Student: What is the target?

Tutor: An immunity protein, or possibly one domain of it, from a Nocardia contact-dependent growth inhibition system. The site spans several helices and neighboring loops.

Student: The target sequence is MLESDASIEQLEGRWPESDPDASRLIRVVHGLRRLPISALTAEDLRILLGQREAVSAVLPRALDLIDADPLTSGDMYPGDLLVVVLRLGEAGALNSKDIDRLRVAIERIRQIDDGSVVGEIWERAASLGIA

The starting 71-residue minibinder is MKEFYLEKLEEIAEEYDDDEDIKEAVEIISSDVSDNEAADVLRELIDIAEPEELREELKEVLKEYFEEKNQ

The predicted pose of the binder on its target:
């Protein structure tokens, strides 16, 4: 088994079976925990990181996607994954190496921005000292 | 002057009048919160919404929020 094929469940342990009446969000998170982390999409990561679920396990994958395309998008808007990672930074959940990767992403966006990038990206980056 | 995205959110709150989370979101955003706090409230509302139709309507509100704030 490749380490890139590990799931959150394999790394952190199995949760009890979800209640049949569990909310949609709970059911989605339970399902995502069973997927290989390498298979998680930008939307999957946005959901997990927005819920502060398994941050240490999935943050490297999210940063890899942002490195490849800093405006990579889940289902909400261009850069919505970057926004949730910036929010983690504001909450003190990122180390200095993670912040440096975000600084690079912000620099790349600045070079290609035609004025359509959501202003929240610039505001949150500024609060972190990287914009 | 009331922002257009908030007017749309209020219309959704009237349509889904038994959803307390939407009503709470309107109250929070109508208070003197920052733009980032308003965006956080909208994103959380979208993530917890159960009906797919409601989630899609709320995503449209979020898109309008960004259009208004990026002007």
């Amino acid at each position: 088994m490749l380490e890139s094929d590990a799931s959150i469940e394999q790394l952190e342990g199995r949760w009890p079976e979800s209640d049949p009446d569990a909310s949609r969000l709970i059911r989605v998170v339970h399902g995502l925990r069973r997927l290989p982390i390498s298979a998680l999409t930008a939307e999957d990561l946005r959901i997990l990181l927005g819920q502060r679920e398994a941050v240490s396990a999935v943050l490297p994958r999210a940063l890899d996607l942002i490195d490849a395309d800093p405006l990579t998008s889940g289902d909400m808007y261009p850069g919505d994954l970057l926004v949730v990672v910036l929010r983690l930074g504001e909450a003190g959940a990122l180390n200095s190496k993670d912040i440096d990767r975000l600084r690079v992403a912000i620099e790349r966006i600045r070079q290609i921005d035609d004025g359509s990038v959501v202003g929240e990206i610039w505001e949150r980056a500024a609060s972190l000292g990287i914009a | 002057m009331k922002e257009f995205y908030l007017e749309k959110l209020e219309e959704i709150a009237e349509e889904y009048d038994d959803d307390e989370d939407i009503k709470e979101a309107v109250e929070i955003i109508s208070s003197d919160v920052s733009d980032n706090e308003a965006a956080d409230v909208l994103r959380e509302l979208i993530d917890i919404a159960e009906p797919e139709e409601l989630r899609e309507e709320l995503k449209e509100v979020l898109k309008e929020y960004f259009e208004e704030k990026n002007q």

How do we compare its mutants?

Tutor: Each faces the parent sequence, the best design so far. All structures and outcomes are computed, not measured in an assay. Replacements are in the binder, mainly its third and fourth helices, and the partners they touch belong to the target.

Student: Take D40F, E44R, R55M and F66L. D40 forms salt bridges with target R87 and R124, E44 grazes Q51, R55 lies against R24, and F66 against Y77 and V118.

Tutor: The modelled interface deteriorates sharply, leaving no reliable pose. Losing D40's charge pairing is a plausible cause, but the replacements cannot be separated.

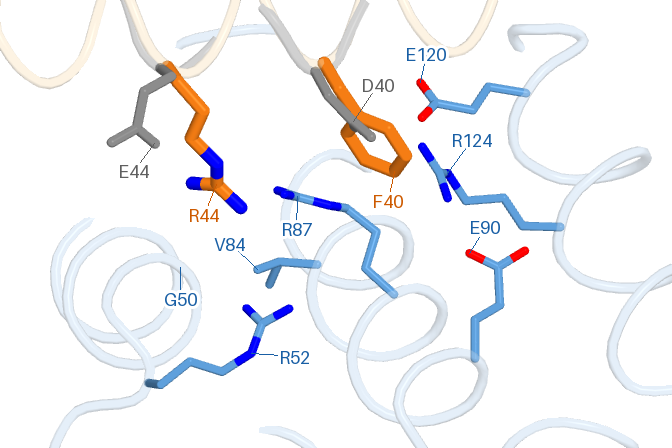
D40F and E44R overlaid on the parent's pose near target R87, E120 and R124, with old side chains gray, new ones orange and target residues blue. Dashes in these pictures mark polar contacts in a single prediction; the description keeps to bonds found in a majority of the models.

Student: What about N36L, E52K, K63R and K69R? Only N36, in helix 3, has a steady partner, target R124.

Tutor: This mutant comes out ahead in the prediction and becomes the parent sequence. L36 packs against E120, E123 and R124, probably using their nonpolar stems, while R63 hydrogen-bonds to the backbone of target D75 and M76. Either could contribute.

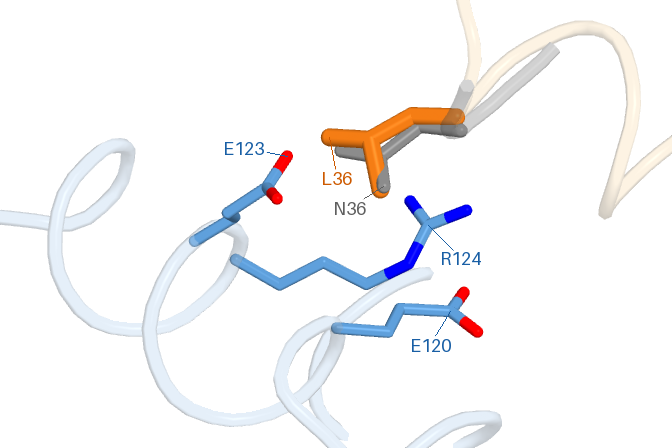
N36L with target E120, E123 and R124.

Student: And R55L with K59P, in helix 4? R55 rests on target R24 despite their matching charges, and K59 pairs with D75.

Tutor: They are expected to hurt badly, and no dependable pose emerges. Proline may disrupt the helix, besides removing a salt bridge.

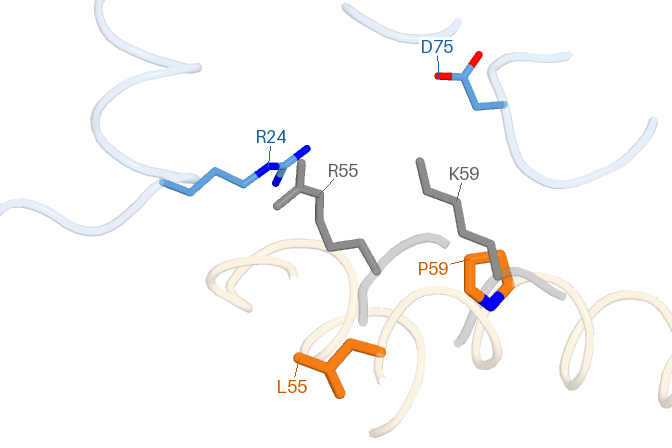
K59P and R55L with target R24 and D75.

Student: Consider E56D and L62I. E56 sits near the similarly charged target D75, and L62 contacts Y77.

Tutor: The pair falls behind in the prediction. D56 has no steady partner and I62 still meets Y77, but binder R63 loses its bond to M76. Isoleucine's branching near the backbone may suit this helix less well.

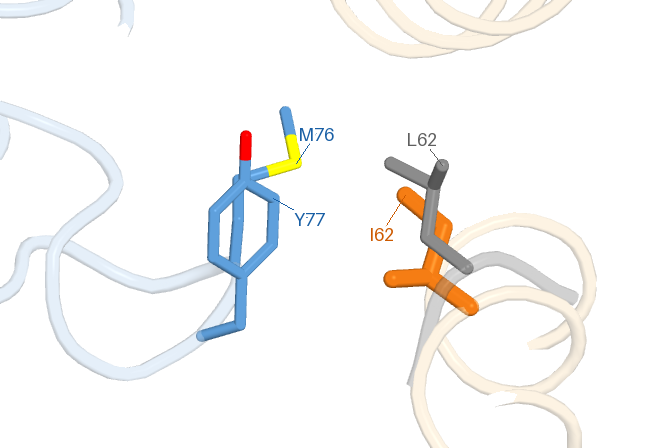
L62I with target M76 and Y77.

Student: How about A39I, R43Y and A49S? A39 brushes target E120. R43 touches M76, hydrogen-bonds to Y77 and pairs with E120. A49's backbone bonds to R24.

Tutor: The modelled interface deteriorates. I39 and S49 make only glancing contact. Y43 packs against M76, Y77, R87 and E120 and makes hydrogen bonds, yet these may not repay the lost salt bridge.

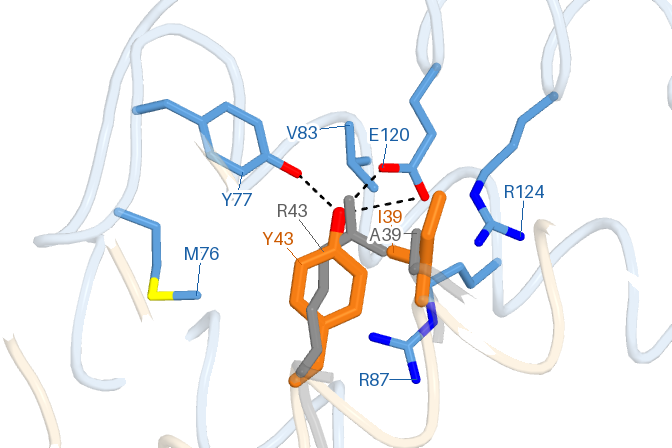
R43Y and A39I with target M76, Y77, R87 and E120.

Student: D40E and K59R both conserve charge. D40 pairs with target R87 and R124, and K59 with D75.

Tutor: Together they are expected to hurt. E40 keeps both bridges, while R59 touches D75 without forming one. That loss, or glutamate's extra length, could be responsible.

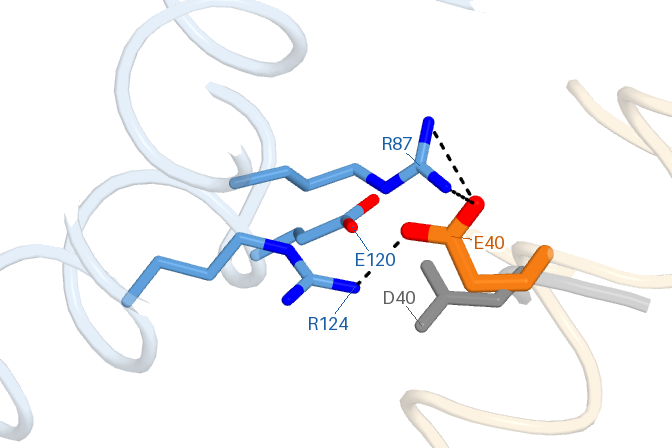
D40E with target R87, E120 and R124.

Student: Try E44T, K59H, L62I and R63F. E44 skims target Q51, K59 pairs with D75, L62 touches Y77, and R63 bonds to the D75 and M76 backbone.

Tutor: This one comes out far behind in the prediction. H59 meets M76 and Y77, F63 meets V118, I62 just reaches E120, and T44 has no steady contact. The binder seems to shift once its polar links to that loop disappear.

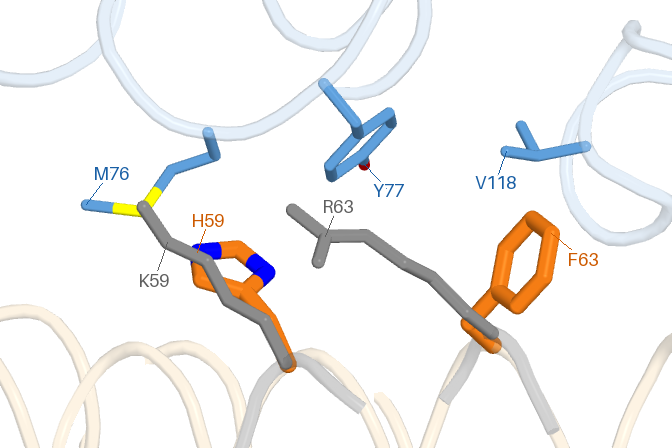
R63F and K59H with target M76, Y77 and V118, the old binder overlaid on the new pose.

Student: What of A39L and F66L? A39 hardly touches target E120, and F66 lies on Y77 and V118.

Tutor: The modelled interface improves, so both enter the parent sequence. The partners stay the same, leaving the gain unexplained, though leucine may fit more comfortably. F66L was also in the first mutant, which shows how little a combination reveals about each member.

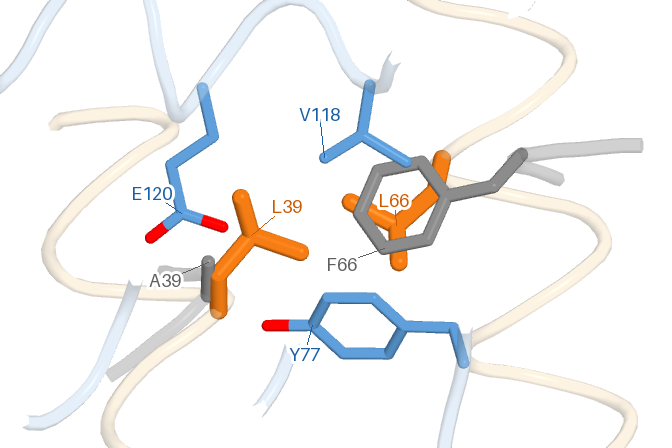
F66L and A39L with target Y77, V118 and E120.

Student: Take A49W and E50Y, in the loop after helix 3. A49 now grazes target R24, while E50 packs on it, bonds to its backbone and pairs with R27.

Tutor: Expect them to hurt greatly. W49 reaches target R24, L25, V28 and I47, but Y50 loses the polar links, and binder D47 and R55 lose contacts with R24. The added bulk probably displaces a useful arrangement.

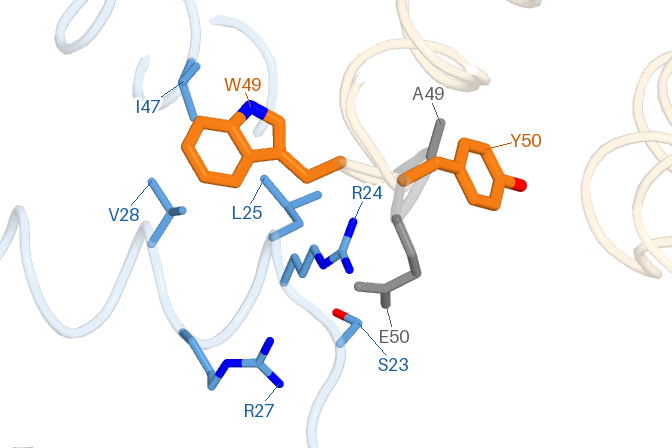
A49W and E50Y with target R24, L25, R27, V28 and I47.

Student: And L36W with R69H? L36 covers target E120, E123 and R124, and in this parent R69 forms a salt bridge with E123.

Tutor: The modelled interface deteriorates markedly. W36 hydrogen-bonds to E123 but leaves R124, binder D40 loses its bridge to R124, and H69 has no steady partner. Tryptophan may be too large here, though R69's lost bridge could matter too.

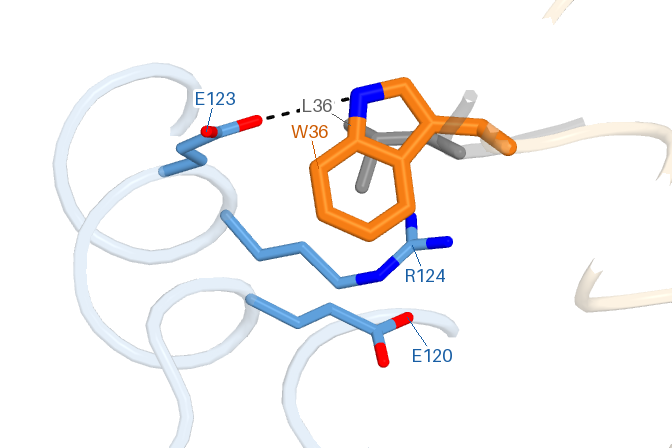
L36W with target E120, E123 and R124.

Student: Consider A49W, E50D, R55H and N70M. A49, E50 and R55 all meet target R24, and E50 also pairs with R27. N70 touches V118 and bonds to the V117 and G119 backbone.

Tutor: The prediction puts this far behind. W49 only brushes R24, D50 merely packs against it, and H55 loses contact. M70 rests on S116 and V118 but cannot reproduce asparagine's hydrogen bonds. Polar attachments vanish at both ends of the site, a likely cause.

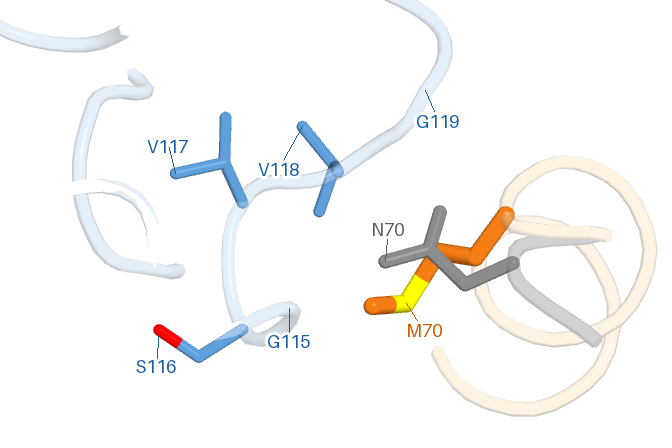
N70M with the target loop around S116, V117, V118 and G119.

Student: How do L39E and D47E fare? L39 skims target E120. D47 touches L25, pairs with target R46 and makes a backbone hydrogen bond to R24.

Tutor: They are expected to hurt considerably. E47 keeps those contacts, but E39 puts negative charge beside E120, and binder L36 slips off E120 and R124. Repulsion is a reasonable suspect.

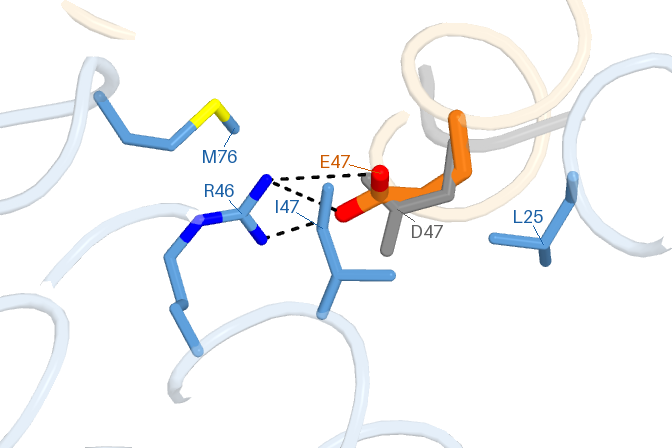
D47E with target L25, R46, I47 and M76.

Student: What about D40L, E50D, K59S and N70D? D40 pairs with target R87 and R124, E50 with R27, K59 now barely reaches D75, and N70 bonds to the V117 and G119 backbone.

Tutor: The modelled interface deteriorates severely, with no trustworthy pose to inspect. Leucine cannot pair with arginines, and aspartate cannot donate hydrogen bonds as asparagine does, so several causes are possible.

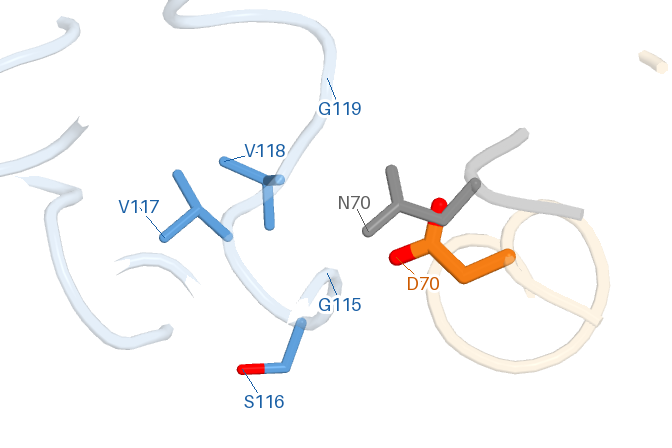
N70D overlaid on the parent's pose near target V117, V118 and G119.

Student: Take D47L and I48L, at the end of helix 3. D47 engages target R24, L25 and R46, while I48 grazes L25.

Tutor: This mutant comes out behind in the prediction. L47 keeps the backbone bond and touches target L25 and I47, while L48 makes only light contacts. Nonpolar packing apparently fails to compensate for the bridge to R46.

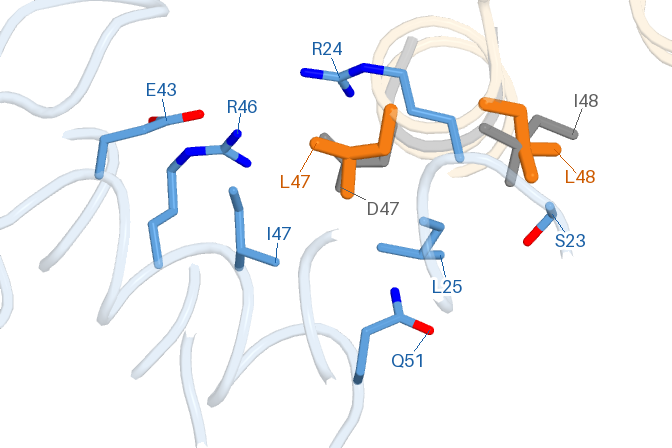
D47L and I48L with target R24, L25, R46 and I47.

Student: And L36A, D40S, L62I and R69N? L36 covers target E120, E123 and R124, D40 pairs with R87 and R124, L62 meets M76 and Y77, and R69 pairs with E123.

Tutor: The set is expected to hurt substantially. A36 keeps only E120, I62 only Y77, S40 scarcely reaches the arginines, and N69 just brushes G115. Less packing and lost salt bridges probably add up.

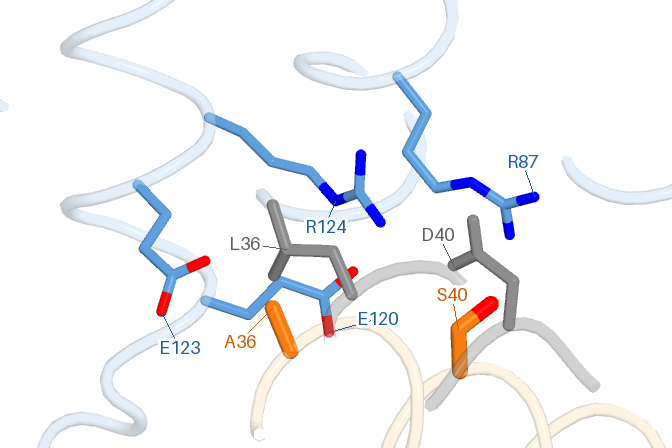
L36A and D40S with target R87, E120, E123 and R124.

Student: Try D47N and L66M. D47 pairs with target R46 beside R24 and L25, and L66 lies on Y77 and V118.

Tutor: Here the modelled interface deteriorates. M66 keeps the same partners, while N47 trades the salt bridge for a neutral hydrogen bond. Charge likely matters at 47, although methionine may share responsibility.

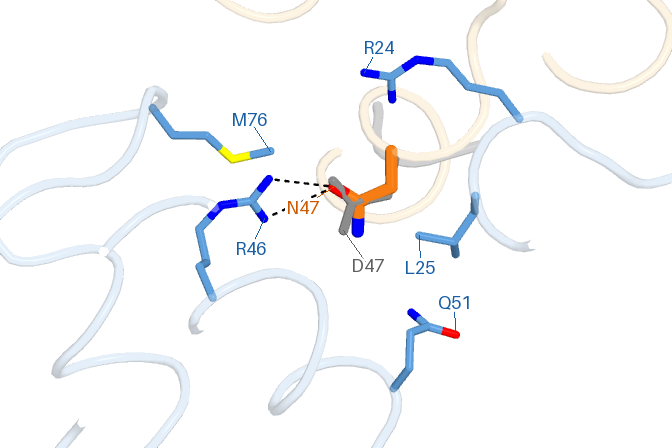
D47N with target R24, L25 and R46.

Student: What of E14D, R43E and R69A? E14, in helix 1, has no steady partner. R43 bonds to target Y77 and pairs with E120, near R87 and R124. R69 pairs with E123.

Tutor: They land far behind in the prediction. E43 in the binder gains a bridge to R87 but faces E120 with like charge. D14 and A69 make no steady contact, and binder R63 loses its backbone bonds. Pairing with the target's glutamates seems more valuable than the new bridge.

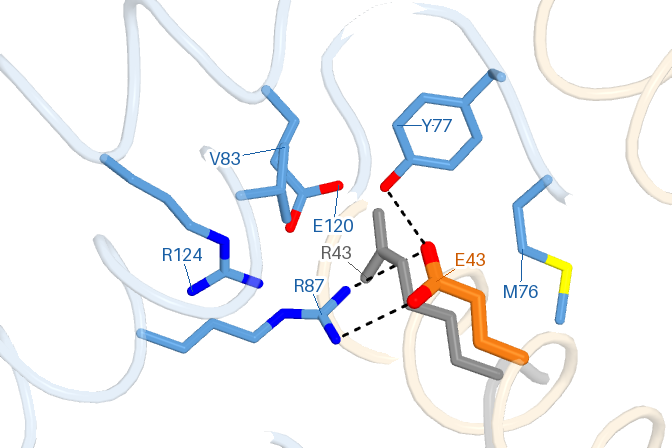
R43E with target Y77, R87, E120 and R124.

Student: Consider R43K and A49S. R43 links to target Y77 and E120 with R87 and R124 nearby, and A49 grazes R24.

Tutor: The modelled interface improves, giving a new parent sequence. K43 keeps both links, packs against M76 and Y77, and no longer sits close to R87. S49 still only grazes R24. A slimmer positive side chain may fit better, though neither replacement is isolated.

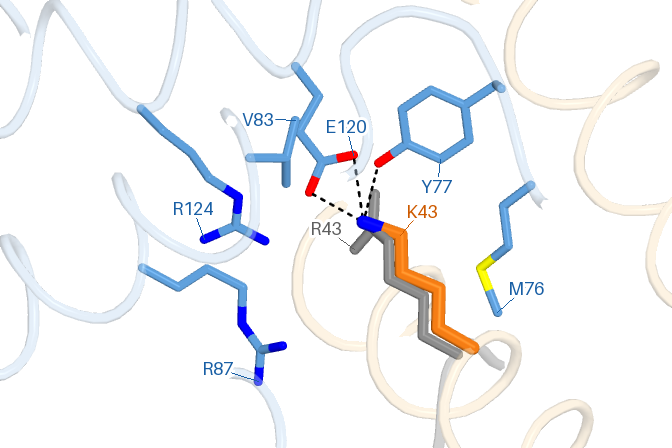
R43K with target M76, Y77, R87, E120 and R124.

Student: How about Y5L, L42M and Y65F, in helices 1, 3 and 4? None of these positions steadily touches the target.

Tutor: They are expected to help, and all are kept. The new residues make no steady contact either, but binder L36 gains a backbone bond to R124 and L39 settles against E120. Altered packing within the binder might explain this indirectly.

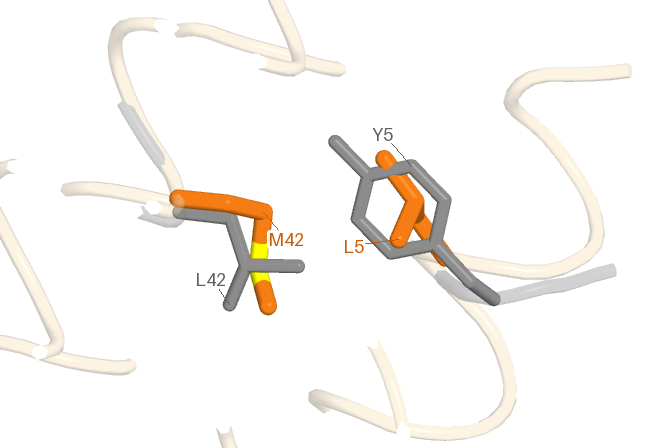
Y5L and L42M, with no target residue near enough to draw.

Student: Which design is best overall?

Tutor: That last mutant, which comes out far ahead of the start with a confidently predicted interface: MKEFLLEKLEEIAEEYDDDEDIKEAVEIISSDVSDLEALDVMKELIDISEPKELREELKEVLREFLEERNQ

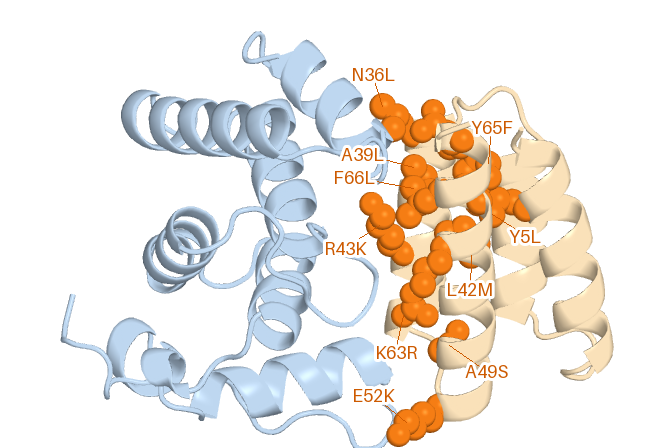
The final complex, target pale blue and binder pale orange, with side chains that differ from the start as orange spheres.

Student: So what does this target want?

Tutor: Judging from combined replacements, the predictions favor well-placed charges around moderate nonpolar packing. On helix 3, they favor aspartate at 40 for target R87 and R124, lysine at 43 for E120 and Y77, and aspartate at 47 for R46. Glutamate at 50 reaches target R27, and arginine at 55 rests on R24.

Leucines suit 36 and 39, near target E120, and 62 and 66, over the patch of M76, Y77 and V118. Binder R63 and N70 supply hydrogen bonds to the target's backbone, and R69 pairs with E123.

The predictions argue against removing those salt bridges, negative charge at 39 or 43, tryptophan at 36 or 49, proline at 59 and isoleucine at 62. Even mutants that swap aspartate and glutamate fall behind, so side-chain length appears to deserve as much care as charge.